User: My target is the DUF3221 domain-containing protein from Brevibacillus, and I have a 75-residue helical minibinder against it. Which surface does the binder cover?
Target: MTASLPPITSATKIVVKDSTDALEMLGTSGEVTEVTTTADGHTQLTIKGEKLSDQSVEHITLTLTDDTPIIGTKDNQPIQVDDLEKGAKVFGFYGPKMTRSLPPIAEAVKIVVEKE
Starting binder: MSEKLSERQIRTYMEIMLSFAEGNKNAEFVRKVFRIARERIRKSVDPKNEKAQRLIEKFERTADEIIEKIEKRSS

The predicted pose of the binder on its target:
């Protein structure tokens, strides 16, 4: 009984929180081709460019949340979501969970903005 | 179009990119990130800036070590 303390019954939540999701991070490096806002007020960035692994995609829409880090490479000041524009060069990082749409939609883990 | 980066900006960018890789099992992912970052920094640095060149050398050595660790772990 106690030897099965972490059984995989309805407990998939136990693994997700602290485990290795960061080890399967995916990414796309490219240009922002569209910036939209959902009805809930979340920004979506569509990025087209180079996939950073076999499981990554060249064209993706990333949904940003209030907790998504947006890091600028040139200044140490916070990048506001409203400062993200078409044509910006970015790295978009996301997990493997994405929709089957064209382009796929995933939640952003982190955005790095290469300000020129 | 690209502007020169200051030494502090170069350090910040390198630290961001290196920290990205430290938990990643995918050598291809990490190699592509480092390649893009390296190309960007080299275009944004004056070749005669010796302090910046030393930072770039540290970045390149650290990047190679990280990639080697990931590749050994993955093979």
């Amino acid at each position: 009984m106690t030897a099965s303390l972490p059984p995989i019954t309805s407990a998939t939540k136990i693994v997700v929180k602290d485990s290795t999701d960061a080890l399967e991070m995916l990414g796309t490096s490219g240009e922002v081709t569209e910036v939209t806002t959902t009805a809930d007020g979340h920004t979506q960035l569509t990025i087209k460019g180079e996939k950073l692994s076999d499981q990554s995609v060249e064209h993706i829409t990333l949904t940003l949340t209030d907790d998504t880090p947006i890091i600028g490479t040139k200044d140490n000041q916070p990048i506001q979501v409203d400062d993200l524009e078409k044509g910006a060069k970015v790295f978009g990082f996301y997990g493997p969970k994405m929709t089957r749409s064209l382009p796929p939609i995933a939640e952003a883990v982190k955005i790095v903005v290469e300000k020129e | 179009m690209s502007e020169k980066l200051s030494e502090r900006q170069i350090r910040t960018y390198m630290e961001i990119m290196l920290s990205f890789a430290e938990g990643n099992k995918n050598a291809e992912f990490v190699r592509k990130v480092f390649r893009i970052a390296r190309e960007r920094i080299r275009k944004s640095v004056d070749p005669k800036n010796e302090k910046a060149q030393r930072l770039i050398e540290k970045f390149e050595r650290t990047a190679d070590e990280i990639i080697e660790k990931i590749e050994k772990r993955s093979s």

Advisor: It covers a greasy sheet with a charged rim. The target's strands offer Leu26, Ile71, Phe91, Phe93 and Val112, while its loops bring Met25, Glu50, Leu52, Lys74 and Glu114 around the edge. The binder's helices 1 and 2 lie across this: Ile16, Met17, Phe20, Phe29 and Ile36 meet the greasy part, and Arg35 and Arg40 pair with the target's Glu50 and Glu114. Structures and binding effects alike are computed here; they are plausible, but nothing has been measured.

User: Trial 1 makes two mutations in the starting design: Leu5Phe, in the loop before helix 1, and Met17Phe, in helix 1. After them, does the binder bind the target more or less avidly?

Advisor: Apparently neither; predicted binding is about unchanged, so the starting design remains the working design. Met17 lies against the target's Phe91 and Val112, and Phe17 keeps only Phe91. Position 5 has no lasting contact once mutated. The whole pose shifts too, so the contacts can't be traced to either mutation. Perhaps one greasy side chain simply stands in for another at 17.

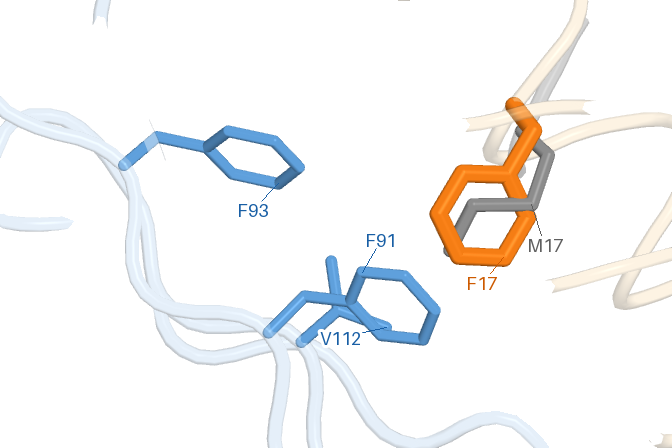
Met17Phe with the old binder laid onto the new pose, old side chain gray, new one orange, and the target's Phe91, Phe93 and Val112 blue. In every panel, a dashed line is a polar contact in that particular model; some don't hold up in repeat predictions, and the text doesn't count them.

User: Trial 2 is Lys25Thr, in the loop between helices 1 and 2. Would you expect it to loosen this binder's hold on the target?

Advisor: No, the predicted hold is about the same, and the working design stays as it was. Lys25 has no steady partner, and Thr25 only grazes the target's Ser19, Asp21 and Ala22. Gln9 loses its contacts with the target's Lys74 in this model, yet the prediction hardly moves. The likely reason is that position 25 carries little of the interface.

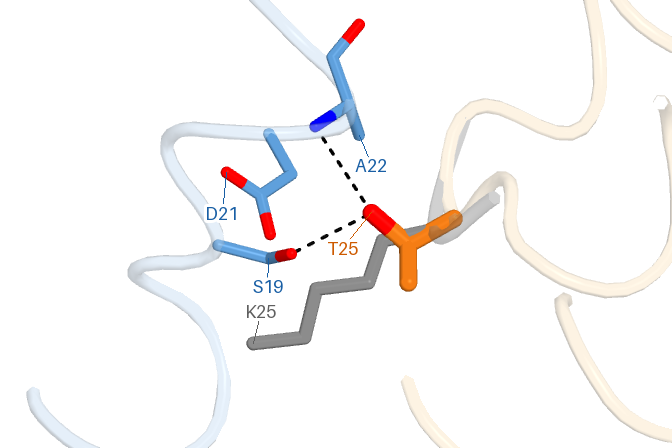
Lys25Thr, with the old binder laid onto the new pose, near the target's Ser19, Asp21 and Ala22.

User: Trial 3 pairs Thr12Ser in helix 1 with Ile36Val in helix 2. Does the pair weaken binding?

Advisor: No, it is predicted to strengthen it, and the double mutant becomes the working design. Thr12 packs against the target's Asn76; Ser12 instead uses its side chain to hydrogen-bond the backbone of Thr73 and Asn76. Val36 stays against Phe91, as Ile36 did. The new hydrogen bonds may help, but the mutations came together and neighboring contacts also changed, so neither can take the credit.

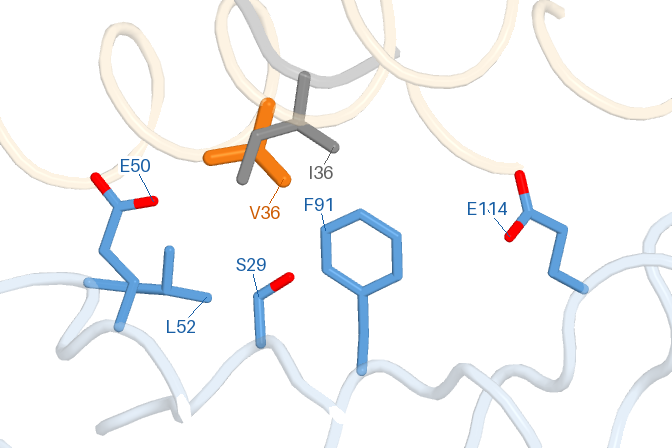
Ile36Val beside the target's Ser29, Glu50, Leu52, Phe91 and Glu114.

User: Trial 4 adds Tyr13Leu in helix 1 and Phe29Tyr in helix 2. Do they make the binder–target association less stable?

Advisor: Yes, the association is predicted to become less stable, so the working design is kept. In it, Tyr13 touches the target's Thr73 and Glu114, while Phe29 sits among Leu26, Gly27, Leu52, Ser53 and Phe93. The model can't place either replacement with confidence. One plausible reason is that Tyr29 brings a polar hydroxyl into a mostly greasy site, though the loss of Tyr13's ring could matter as much.

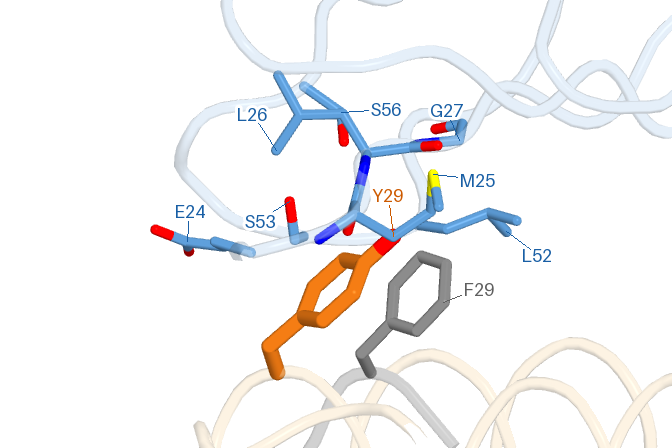
Phe29Tyr near the target's Met25, Leu26, Leu52 and Ser53.

User: Trial 5 tries Lys25Thr again, now in the working design with Ser12 and Val36. I'm tempted to drop it from the panel. Would that mean missing a better binder?

Advisor: No, it is predicted to bind about the same, and the working design doesn't change. Lys25 now lies against the target's Leu23, while Thr25 makes only a slight contact with Ala22. Losing that one contact at the edge seems to cost little.

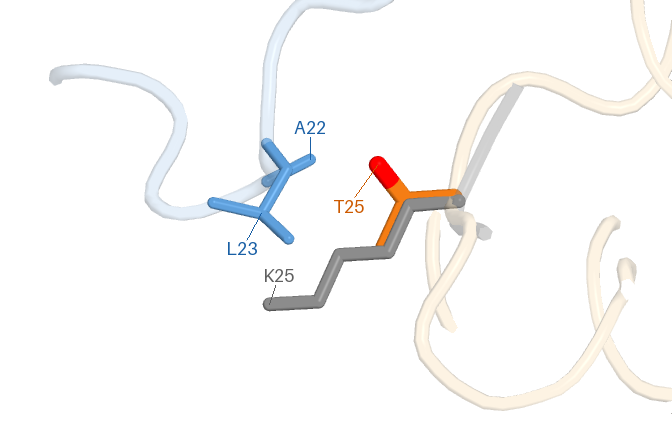
Lys25Thr beside the target's Ala22 and Leu23.

User: Trial 6 combines Ile16Tyr in helix 1 with Arg40Val in helix 2. After both, does the binder bind more or less avidly?

Advisor: Less avidly, according to the prediction, and the working design stands. Ile16 nestles against the target's Ile71, Asn76 and Val112. Arg40 hydrogen-bonds Ser29 and packs on Phe91 and Glu114. Neither new side chain has a reliable modelled position. Tyrosine may be too bulky for the spot isoleucine fills, and valine can't replace arginine's charge; the trial doesn't separate the two.

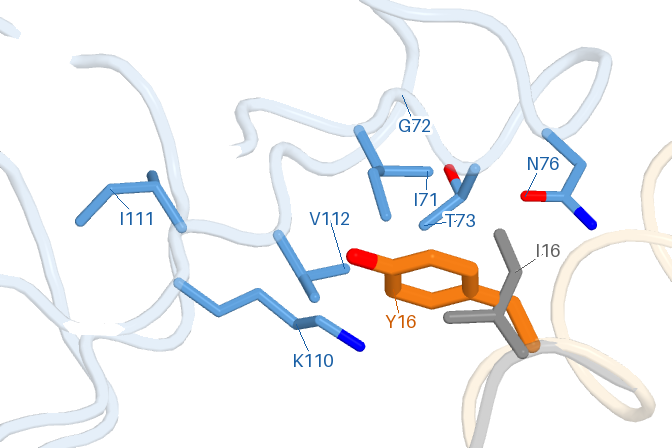
Ile16Tyr laid onto the earlier design's pose, with the target's Ile71, Asn76 and Val112 among the residues drawn.

User: Trial 7 is a single mutation, Glu39Arg, in helix 2. Would you expect it to loosen the hold on the target?

Advisor: No, it is predicted to tighten it, and Arg39 joins the working design. Glu39 has no steady contact, whereas Arg39 forms a salt bridge with the target's Glu50. Swapping a negative charge for a positive one near an acidic residue is a likely reason. Elsewhere, Lys25 gains a salt bridge with Asp21, and Val33 now packs on Phe93.

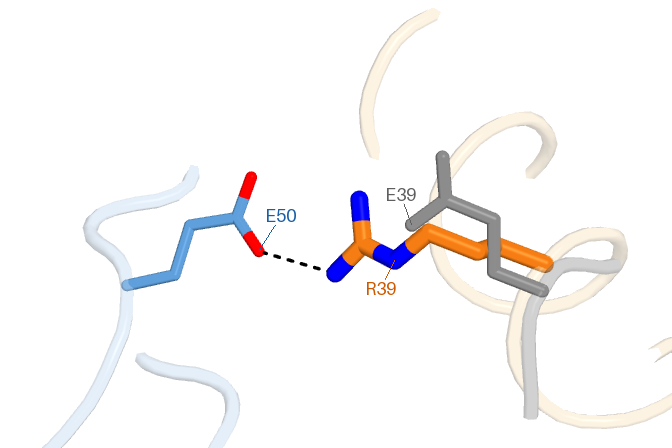
Glu39Arg beside the target's Glu50.

User: Trial 8 is Gln9Glu, near the start of helix 1. Does it weaken binding?

Advisor: No, the prediction is stronger binding, and Glu9 enters the working design. Both side chains pack on the target's Lys74, but glutamate brings a negative charge to a positive neighbor, which probably helps even though no salt bridge is modelled. Ser12 also gains contact with Asp75 and Met17 with Val112, while Lys25 loses its salt bridge with Asp21.

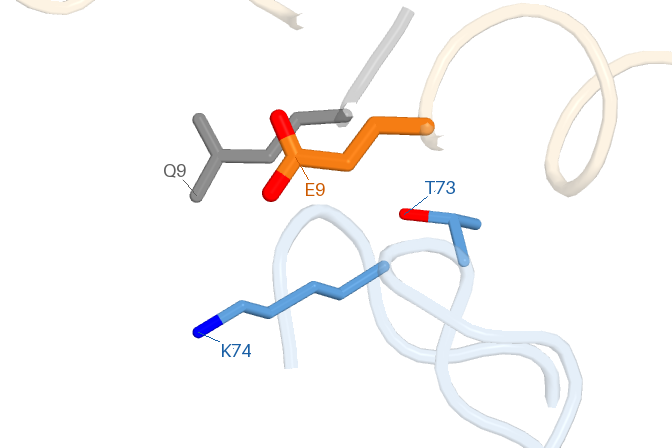
Gln9Glu near the target's Thr73 and Lys74.

User: Trial 9 brings in Phe20Tyr, in helix 1, with Arg40Val, in helix 2. Do they make the association less stable?

Advisor: Yes, far less stable by prediction, so the working design is unchanged. Phe20 rests on the target's Met25 and Phe93. Arg40 packs on Phe91 and Glu114 and forms a salt bridge with Glu114, despite having the like-charged Lys89 nearby. Neither replacement is placed confidently. A hydroxyl in a greasy contact and a lost salt bridge could each hurt, and the pair can't be split.

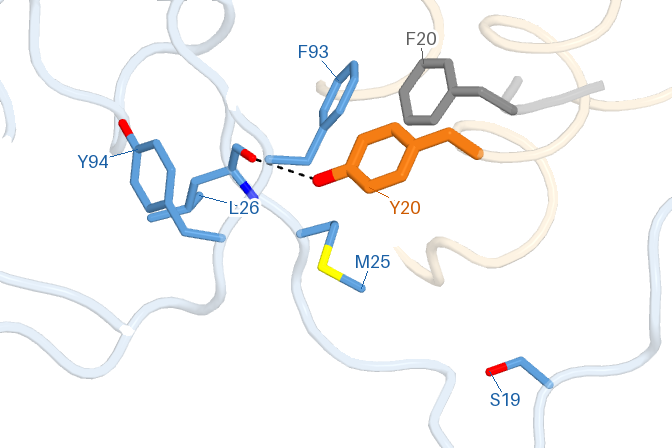
Phe20Tyr near the target's Met25, Leu26 and Phe93.

User: Trial 10 has Gly23Ile, at the end of helix 1, and Lys32Ser, in helix 2. I'm tempted to drop them from the panel. Would that mean missing a better binder?

Advisor: No, drop them; predicted binding falls sharply, and the working design stays. Lys32 packs on the target's Glu50 and Leu52 and forms a salt bridge with Glu50. Ser32 keeps Leu52 and adds a side-chain hydrogen bond to its backbone, but has no charge to offer Glu50. That loss may contribute. Position 23 touches nothing before or after, so its share is unknown.

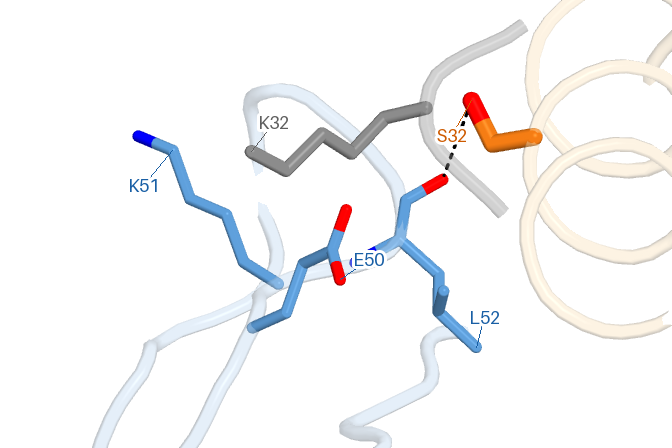
Lys32Ser beside the target's Glu50, Lys51 and Leu52.

User: Trial 11 joins Glu22Arg, late in helix 1, with Asn24Gln, in the loop that follows. Does the binder now bind more or less avidly?

Advisor: Much more avidly, the prediction says, and both mutations enter the working design. Asn24 only brushes the target's Met25, while the longer Gln24 packs on it. Residue 22 has no steady contact as either glutamate or arginine, and Phe29 loses its contact with Gly27. The added reach at 24 may help, but these contacts don't account for so large a gain, nor show which mutation matters more.

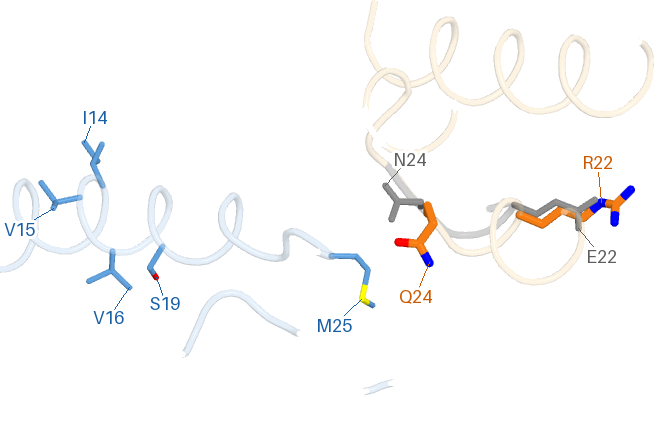
Glu22Arg and Asn24Gln, with the target's Ser19 and Met25 among the residues drawn.

User: Trial 12 adds Lys32Arg, in helix 2, and Lys58Glu, in helix 3. Would you expect them to loosen the hold?

Advisor: No, the hold is predicted to be about the same, and the working design is kept. Lys32 packs on the target's Glu50 and Leu52; Arg32 packs on Leu52 and Ser53 and forms a salt bridge with Asp54. The positive charge is kept and finds another acidic partner, which may be why little changes. Residue 58 doesn't touch the target either way.

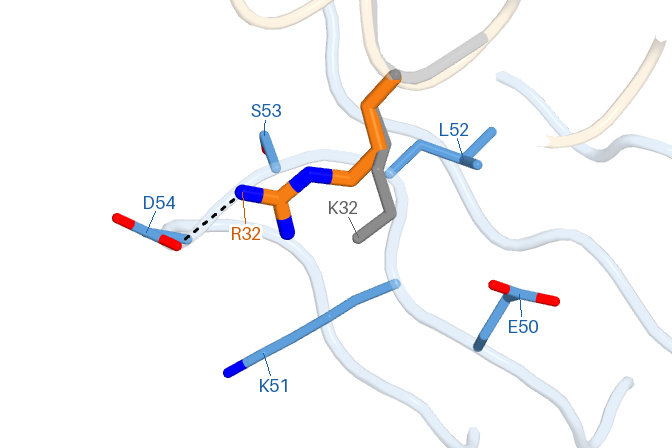
Lys32Arg near the target's Glu50, Leu52, Ser53 and Asp54.

User: Trial 13 puts two mutations in helix 2: Val36Gln and Arg40Val. Does this weaken binding?

Advisor: Yes, severely, by prediction, and the working design remains. Val36 packs on the target's Leu52 and Phe91, and Arg40 holds Glu114 by packing and a salt bridge. The model is unsure where either new side chain goes. Polar glutamine suits the greasy contact poorly, and valine can't form the salt bridge, so either or both may be to blame.

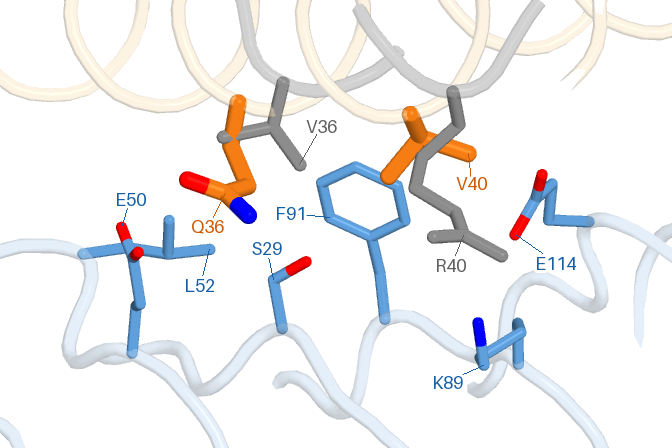
Val36Gln and Arg40Val, with the target's Leu52, Phe91 and Glu114 among the residues drawn.

User: Trial 14 is Ile16Val, in helix 1, plus Lys25Thr, in the loop. Do they make the association less stable?

Advisor: No, its predicted stability is about the same, and the working design doesn't change. Val16 keeps the target's Ile71, Asn76 and Val112, giving up only Thr73. Thr25 packs on Leu23, where Lys25 had no steady contact. Valine is smaller but still greasy, which probably explains why it is tolerated.

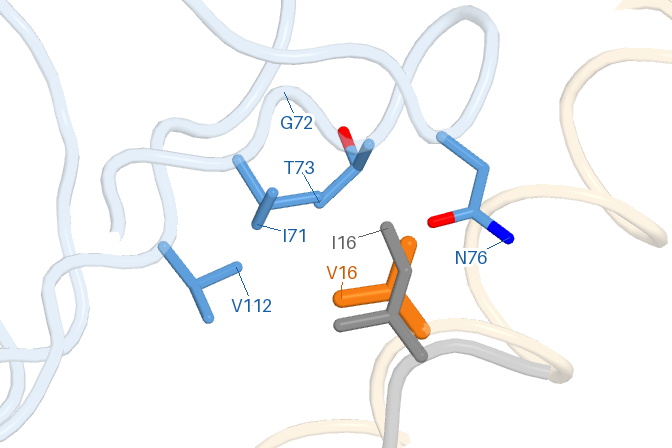
Ile16Val beside the target's Ile71, Thr73, Asn76 and Val112.

User: Trial 15 is Arg42Leu, in helix 2. I'm tempted to drop it. Would I miss a better binder?

Advisor: No, it is predicted to bind about the same, so the working design carries on without it. Neither Arg42 nor Leu42 has a steady contact with the target, which fits the lack of effect.

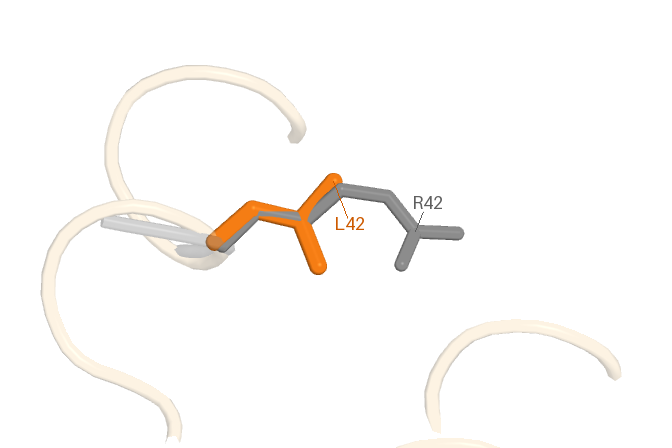
Arg42Leu, with no target residue close enough to be drawn.

User: Trial 16 combines Met1Ser, at the very start of the chain, with Lys32Arg, in helix 2. More avid or less?

Advisor: Apparently neither; predicted binding is about level, and the working design stands. Residue 1 only skims the target's Lys115, as methionine or serine. Arg32 again trades Glu50 for Ser53 and a salt bridge with Asp54, keeping Leu52. A positive charge with an acidic partner seems to be enough there.

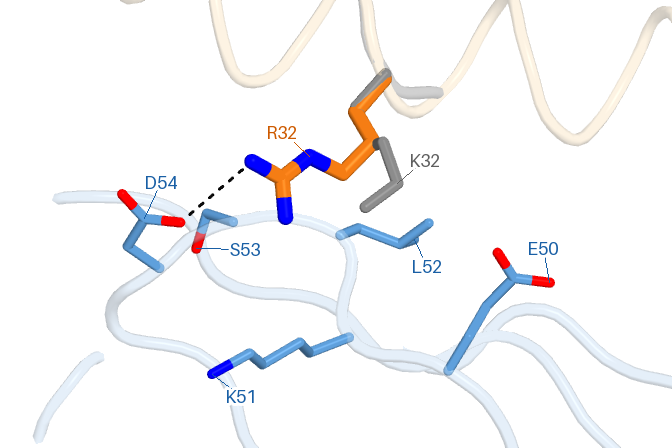
Lys32Arg near the target's Glu50, Leu52, Ser53 and Asp54.

User: Which design comes out best overall?

Advisor: The one from trial 11, predicted to bind far better than the starting design. It carries Gln9Glu, Thr12Ser, Glu22Arg, Asn24Gln, Ile36Val and Glu39Arg.
Final binder: MSEKLSEREIRSYMEIMLSFARGQKNAEFVRKVFRVARRRIRKSVDPKNEKAQRLIEKFERTADEIIEKIEKRSS

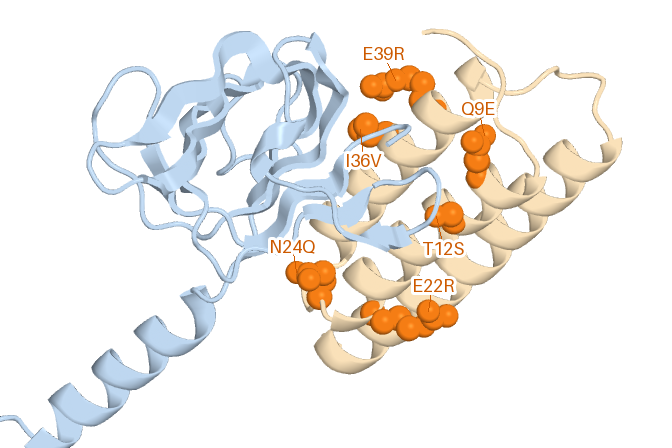
The whole final complex, target pale blue and binder pale orange, with the side chains that differ from the start as orange spheres.

User: So what does this target want from a binder?

Advisor: The predictions favor greasy side chains over the sheet and matched charges around its rim. At 16, isoleucine or valine suits Ile71 and Val112. At 17, methionine or phenylalanine can meet Phe91. Phenylalanine at 20 and 29 serves the area around Met25 and Phe93, and valine at 36 meets Leu52 and Phe91. Tyrosine at 16, 20 or 29 and glutamine at 36 appear only in weakened pairs, so avoiding them is sensible but not proven.

On the rim, the clearest lessons come from single mutations: arginine at 39 for Glu50, and glutamate at 9 near Lys74. Keep a positive side chain at 32, where lysine and arginine look interchangeable and serine appears only in a much weaker pair. Keep arginine at 40 for Glu114 as well; valine there accompanies a loss every time, though always with another mutation. Tyrosine at 13 is worth keeping on similar, unseparated evidence.

Serine at 12 and glutamine at 24 offer useful contacts, but each arrived with a partner. Positions 25 and 42 tolerate change, so they are poor places to look for large gains.